Tuning a nanobody against a transglycosylase SLT domain-containing protein

The target sequence, from Gammaproteobacteria: MKGVAFGISLSLIPLSSMAADCFDMAGRDYKIDPDLLRAISWQESRFKIDAIGRNPVTGYGSGLMQIDSQHFNELSRYGIKPDHLLSDACLNIYTGAYYLAQA

The starting nanobody: QVQLVESGGGLVQPGGSLRLSCAASGFTFSIQIMSWVRQAPGEGFEWVSSIFGRRVRLDGDSAKGRFTTSRDDAKNTLYLQMSNLQPEDTGVYYCATLLSFYDGGYYDSWGQGTQVTVSS

Predicted complex (target, then binder):
Amino acid sequence: MKGVAFGISLSLIPLSSMAADCFDMAGRDYKIDPDLLRAISWQESRFKIDAIGRNPVTGYGSGLMQIDSQHFNELSRYGIKPDHLLSDACLNIYTGAYYLAQA
Amino acid sequence: QVQLVESGGGLVQPGGSLRLSCAASGFTFSIQIMSWVRQAPGEGFEWVSSIFGRRVRLDGDSAKGRFTTSRDDAKNTLYLQMSNLQPEDTGVYYCATLLSFYDGGYYDSWGQGTQVTVSS
């Protein structure tokens, strides 16, 4: 019975479900192929939610989509704090999709 | 040209409810992050909430549990459903978006605001 975890996967289900669902949801909302978003996340962070990509001169990338620190002033006006981009997978994916849709 | 027009404000008693609307035009509404911001008399601006697409909402402390932000991209309209209003919620409510970083020719875009007054 060990490892069945009943609904114990509940803590895993929200995390896994949120990340997987959010590529599809962001793709629908921004009209971007969800598999492109997944490919970017794999290339940028290897799907690590807390990844930091260094650029000590101009900034750094944060999280799944490696959101560039140059965007932090804009994002803060929407209530997004930099550490949210390292802890909230869905927010990070949506933020990445938002900037792709703008380009 | 960008235009944001808020409506739905008014006078309500404490504990009451209001639904604010923001009609948007002049930009691609469906891809923009949209926000509600408020200003109480004699105070600075307070961020209330933001919404990404249809599903991702960020709520300020004043909004959690009482206010729900939503959008209808077919109507280019942002909504704020407010419940259990209290006197400290009194102020002018604005919808806003940040276009300047991407479009190069835009600054922050605001509506004219709608007055919400909570008083017995």

The site is mostly helical. It combines a charged patch (Arg28, Asp29), a largely nonpolar surface (Tyr30, Tyr78, Ile80, Cys90, Leu91, Tyr94, Tyr98) and a second charged patch (Glu74, Arg77). The nanobody meets it with all three CDRs and framework residue Trp47, numbered sequentially along the chain.

All structures and outcomes here come from computer prediction, not from measurement. Each trial mutates the template, meaning the best nanobody so far, and is judged against it.

Trial 1. Ile31Thr changes a CDR1 residue that rests against target Tyr30 and Ala101, with a backbone hydrogen bond to Gln102. Predicted affinity falls. The variant has no reliable docked position, but a smaller, more polar side chain probably suits these nonpolar neighbours less well.

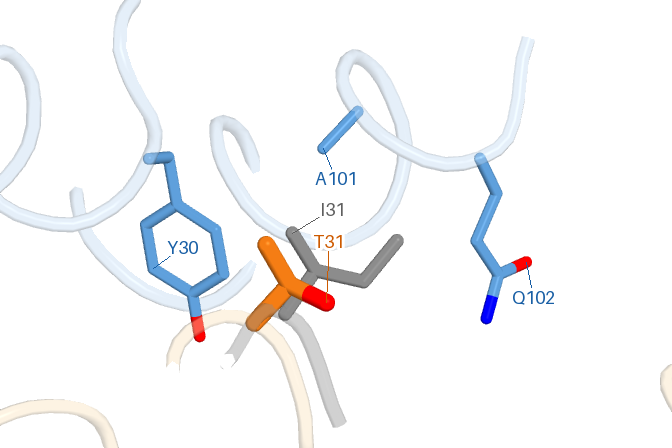
Ile31Thr beside target Tyr30, Ala101 and Gln102, with the old side chain gray, the new one orange and target residues blue. Here and below, any dashes link polar atoms that lie close in one sampled model; the text counts only contacts that most of the models share.

Trial 2. Gly53Phe adds a ring in CDR2, where glycine only grazes target Asp29, Tyr30 and Tyr94. The mutation is predicted to destabilize the complex, and the binding geometry becomes uncertain. There may be no room for the ring, or the loop may need glycine's flexibility.

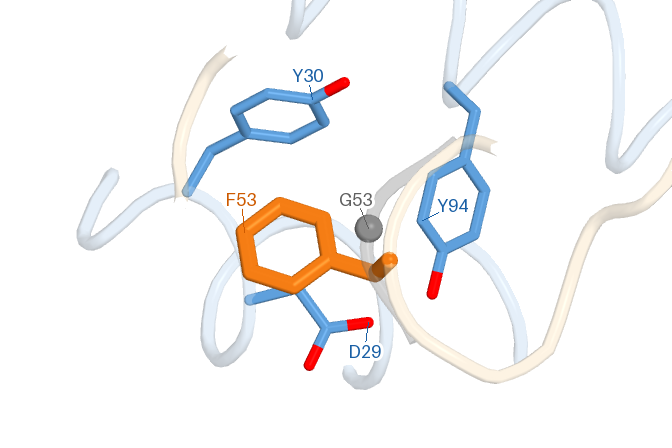
Gly53Phe with target Asp29, Tyr30 and Tyr94.

Trial 3. Arg54Glu reverses a charge in CDR2. The arginine forms a salt bridge and a backbone hydrogen bond with target Asp29, but also lies near the like-charged Arg28. Predicted affinity rises sharply, and this variant becomes the template. Glu54 keeps the backbone bond, and binder Tyr106 gains contact with target Glu74. Relief of repulsion from Arg28 may contribute, although the contacts explain the gain only partly: the salt bridge is gone, and two acids now sit close together.

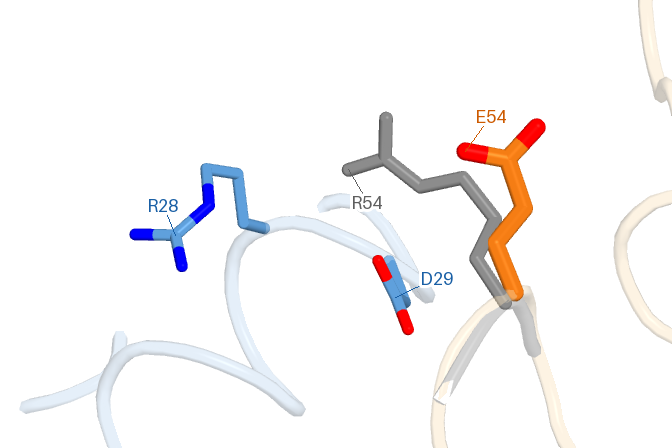
Arg54Glu with target Arg28 and Asp29.

Trial 4. Gln32Asn shortens a CDR1 side chain that hydrogen-bonds to target Gln102. The complex is predicted to be strongly destabilized, with no dependable placement of the nanobody. Asparagine offers the same amide, but being one carbon shorter it may not reach its partner.

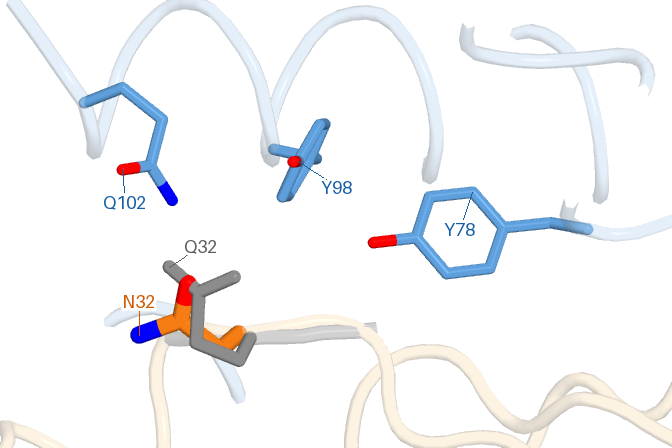
Gln32Asn with target Tyr78, Tyr98 and Gln102.

Trial 5. Glu54Leu removes the acid next to target Asp29, at the position whose backbone bonds to that residue. Predicted affinity drops steeply, and the docking is unresolved. Simply avoiding like charges therefore seems insufficient. Of the three residues tried here, glutamate may best suit the polar surroundings and the nearby positive charge of target Arg28.

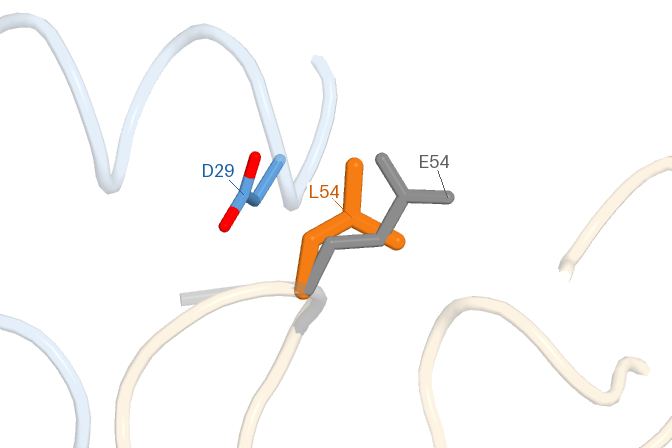
Glu54Leu with target Asp29.

Trial 6. Leu58Ala trims a CDR2 side chain that lies against target Ile80 and Leu91. A large loss of predicted affinity follows. No trustworthy arrangement emerges, but a methyl group is probably too small to cover this hydrophobic pair.

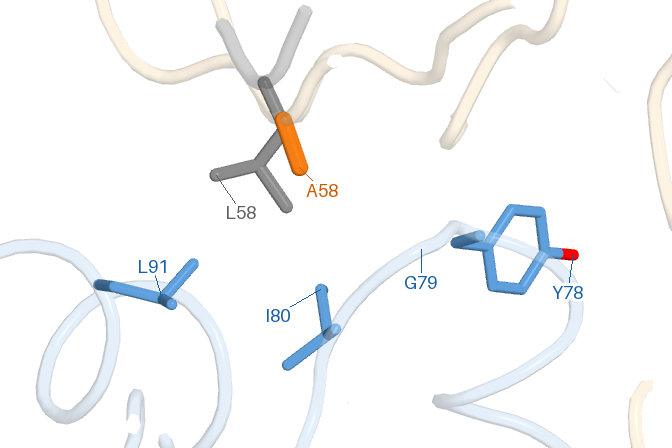
Leu58Ala with target Tyr78, Gly79, Ile80 and Leu91.

Trial 7. Tyr106Phe removes a hydroxyl from CDR3. The tyrosine leans on target Glu74 and hydrogen-bonds to its backbone and to Asn73. This is predicted to destabilize the complex greatly, leaving the binding mode in doubt. Since the ring is retained, the hydroxyl likely matters at this polar edge of the site.

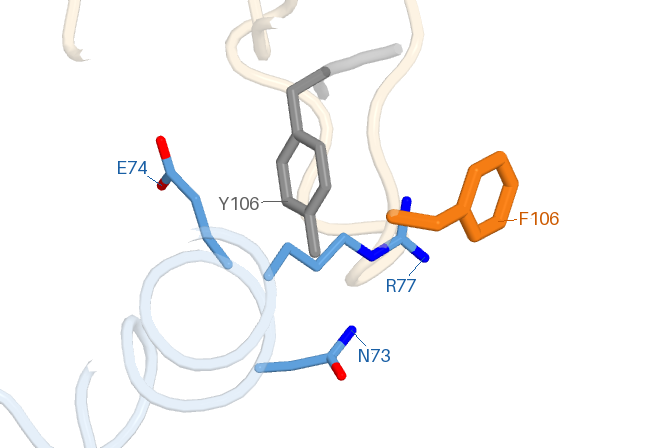
Tyr106Phe, with the variant laid onto the earlier design's pose, near target Asn73, Glu74 and Arg77.

Trial 8. Phe52Ile puts a branched aliphatic residue in place of a CDR2 ring that contacts target Ile80, Leu91, Tyr94 and Thr95. The mutation is predicted to stabilize the complex and joins Glu54 in the template. Ile52 sits against target Tyr30 and Tyr94. Binder Glu54 and Val56 gain contact with target Asp29 and Cys90 respectively, while Ile31 loses its backbone bond to target Gln102. The compact side chain may let CDR2 settle more closely as a whole.

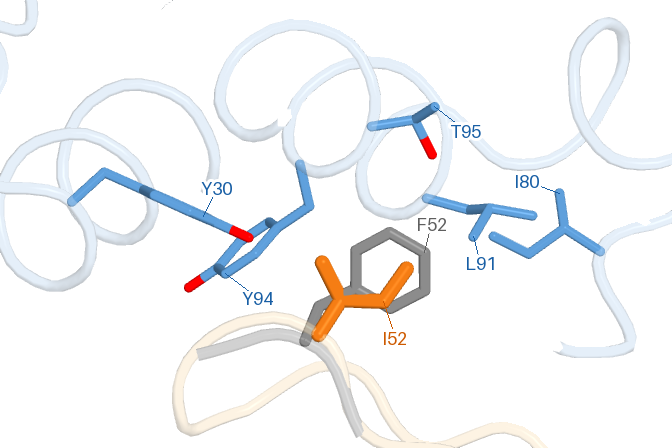
Phe52Ile with target Tyr30, Ile80, Leu91, Tyr94 and Thr95.

Trial 9. Leu99Ala shrinks a CDR3 residue that has no persistent contact with the target. Predicted affinity falls substantially. Ala99 now touches target Glu74, and binder Ile31 regains its backbone bond. However, binder Leu98 loses Glu74, and the CDR2 contacts gained in trial 8 disappear. Leu99 may support the loop shapes that position other residues.

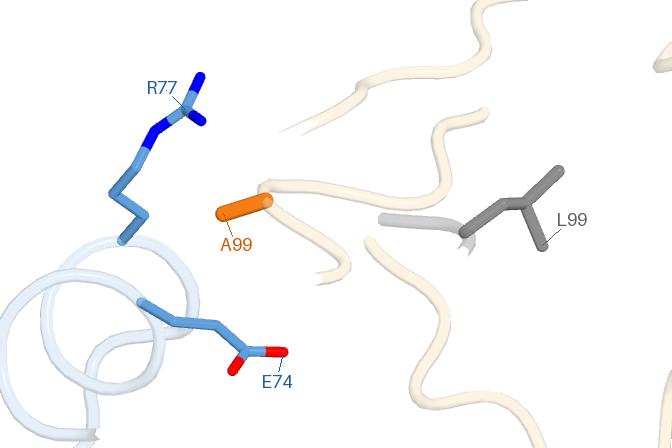
Leu99Ala, with the old binder laid onto the new pose, near target Glu74 and Arg77.

Trial 10. Tyr106Leu replaces the CDR3 ring, which in the current template simply rests on target Glu74. The model predicts a less stable complex. Leu106 makes no lasting contact, and binder Val56 loses target Cys90, although Arg55 gains a salt bridge to target Asp29. Taken with the phenylalanine variant, this suggests that a purely hydrophobic residue cannot stand in for tyrosine's reach and polar tip.

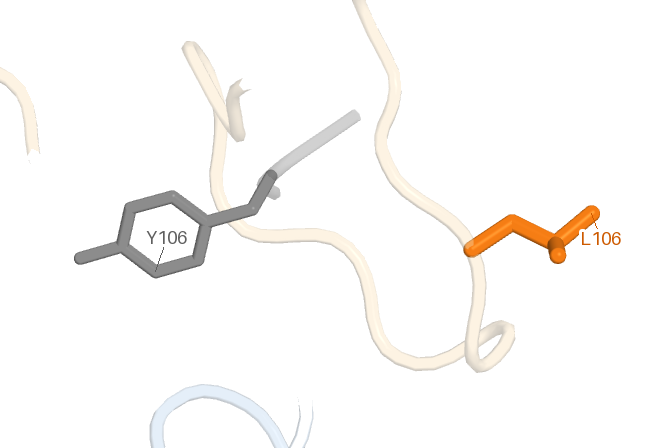
Tyr106Leu, with the old binder laid onto the new pose and no target residue close enough to draw.

Trial 11. Ile33Thr introduces a hydroxyl where CDR1 meets target Tyr78 and Tyr98. Predicted affinity is much lower, and the nanobody cannot be placed with confidence. Threonine keeps the branching, but presumably offers too little nonpolar surface to the two rings.

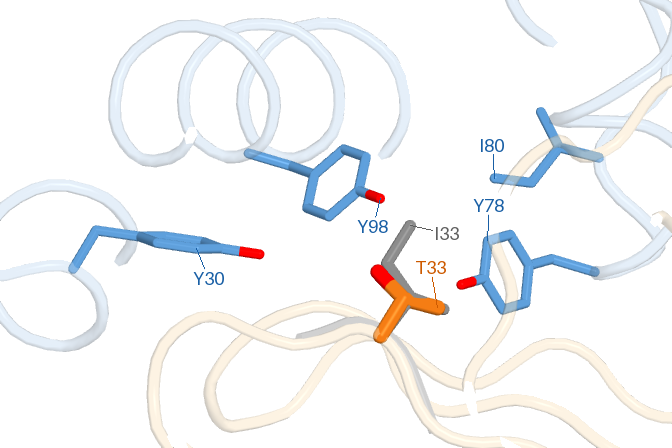
Ile33Thr, with the variant laid onto the earlier design's pose, near target Tyr30, Tyr78, Ile80 and Tyr98.

Trial 12. Ile31Trp enlarges a CDR1 residue whose contact is now with target Ala101. It is predicted to destabilize the complex. Tryptophan touches the same alanine and finds no new partner, while binder Val56 loses target Cys90. With threonine also disfavored, a medium-sized hydrophobic residue seems to fit best.

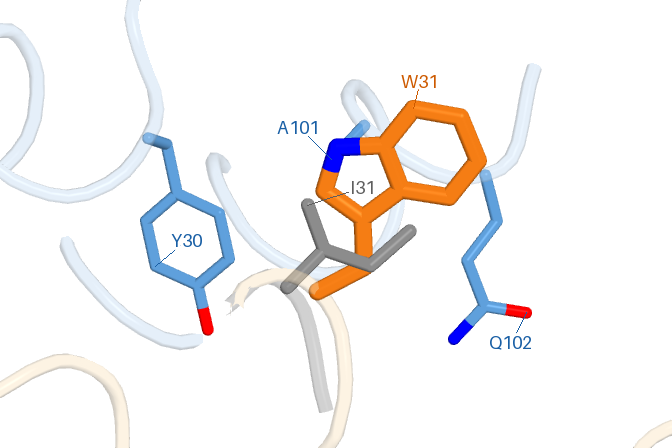
Ile31Trp with target Tyr30, Ala101 and Gln102.

Trial 13. Val56Thr swaps a methyl for a hydroxyl in CDR2, against target Cys90, Leu91 and Tyr94. The result is a steep fall in predicted affinity. Thr56 retains only Tyr94, and binder Arg55 trades its contact with target Met25 for a salt bridge to Asp29. Valine and threonine are nearly the same size, so polarity is the likely problem.

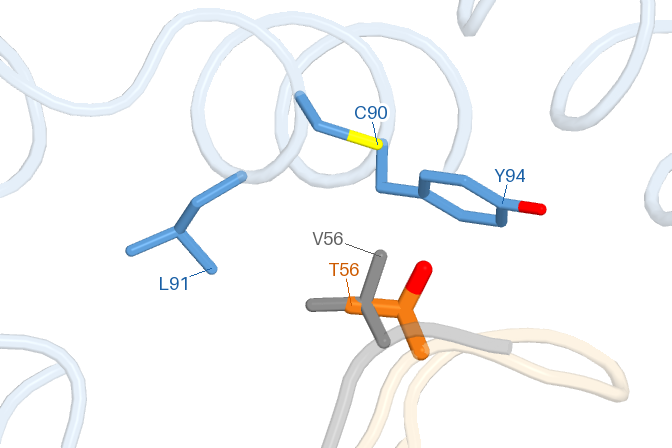
Val56Thr with target Cys90, Leu91 and Tyr94.

Trial 14. Leu58Gln places an amide at the CDR2 position covering target Ile80 and Leu91. The complex is predicted to be far less stable. Gln58 holds neither partner. Binder Arg55 shifts from target Met25 to Cys90 and Tyr94, and Ile33 gains a backbone bond to target Tyr78. Alongside the alanine variant, this suggests that position 58 needs both bulk and hydrophobicity.

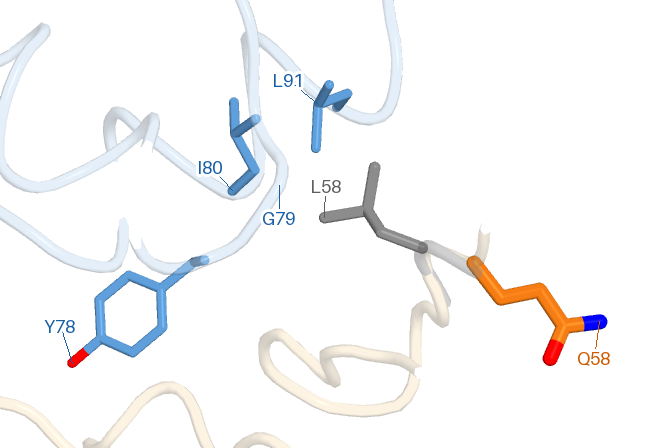
Leu58Gln with target Tyr78, Gly79, Ile80 and Leu91.

Trial 15. Ile52Met puts a longer, flexible chain at the CDR2 position touching target Tyr30 and Tyr94. Predicted affinity falls. Met52 contacts target Ile80, Tyr94 and Thr95, much as phenylalanine did. New polar bonds form elsewhere, but binder Val56 loses target Cys90 and Leu91, and Glu54 fits less closely against target Asp29. Both longer residues may keep the rest of CDR2 from seating well.

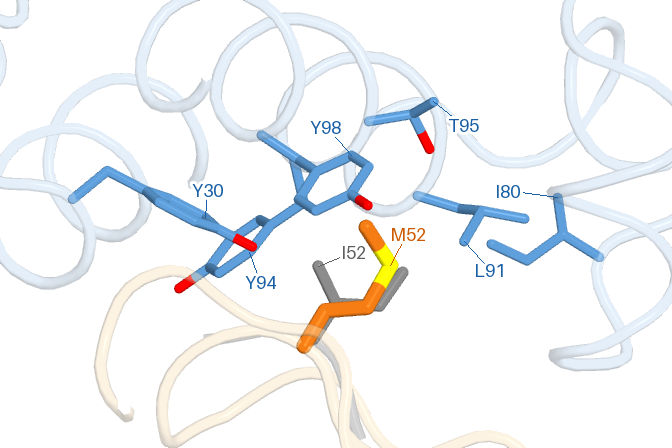
Ile52Met with target Tyr30, Ile80, Leu91, Tyr94, Thr95 and Tyr98.

Trial 16. Leu98Glu charges a CDR3 residue that nestles against target Glu74, Arg77 and Tyr78, with a backbone bond to Tyr78. The mutation is predicted to destabilize the complex severely. Glu98 keeps that bond and forms a salt bridge with Arg77, but lies near the like-charged Glu74. Binder Asp108 loses its own bridge to Arg77, and Tyr106 loses Glu74. The new ion pair thus appears merely to replace an existing one, at the cost of nonpolar contact.

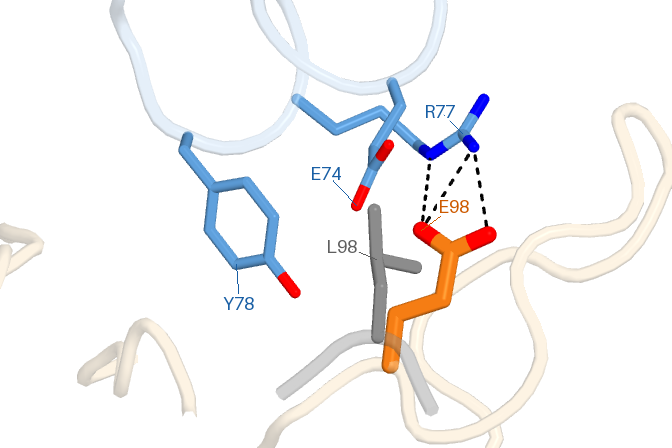
Leu98Glu with target Glu74, Arg77 and Tyr78.

The best design overall is Phe52Ile + Arg54Glu. Its predicted affinity is far above that of the starting nanobody, though its modelled interface is only moderately confident.

The final sequence: QVQLVESGGGLVQPGGSLRLSCAASGFTFSIQIMSWVRQAPGEGFEWVSSIIGERVRLDGDSAKGRFTTSRDDAKNTLYLQMSNLQPEDTGVYYCATLLSFYDGGYYDSWGQGTQVTVSS

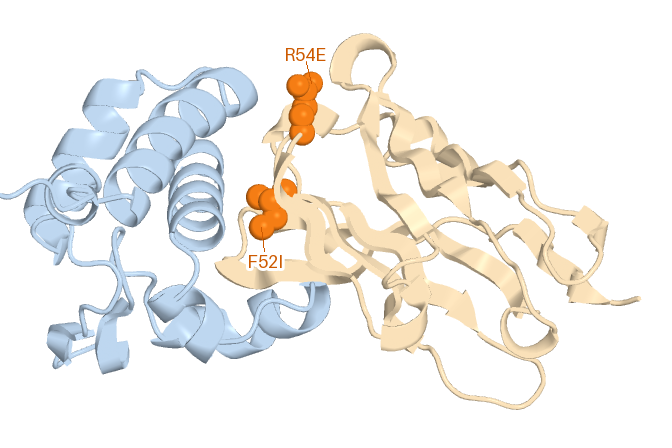
The whole final complex, with the target pale blue, the nanobody pale orange and the side chains that differ from the start as orange spheres.

For this target, the predictions favor a hydrophobic centre with closely fitted side chains. Binder Ile33 covers target Tyr78 and Tyr98, the compact Ile52 meets Tyr30 and Tyr94, Val56 lies on Cys90, Leu91 and Tyr94, and Leu58 covers Ile80 and Leu91. Binder Leu98 also engages target Tyr78, as do the unmutated Trp47, Ser50 and Thr97. Around this centre, the predictions favor glutamate at 54, glutamine at 32, tyrosine at 106 and isoleucine at 31, with Asp108 pairing with target Arg77 and Leu99 probably giving indirect support.

They disfavor polar residues at 31, 33, 56 and 58, an acid at 98, extra bulk at 31, 52 and 53, and trimming at 32, 58 and 99. A new salt bridge alone is a poor guide here, since several variants gain one while losing nonpolar contacts and predicted affinity.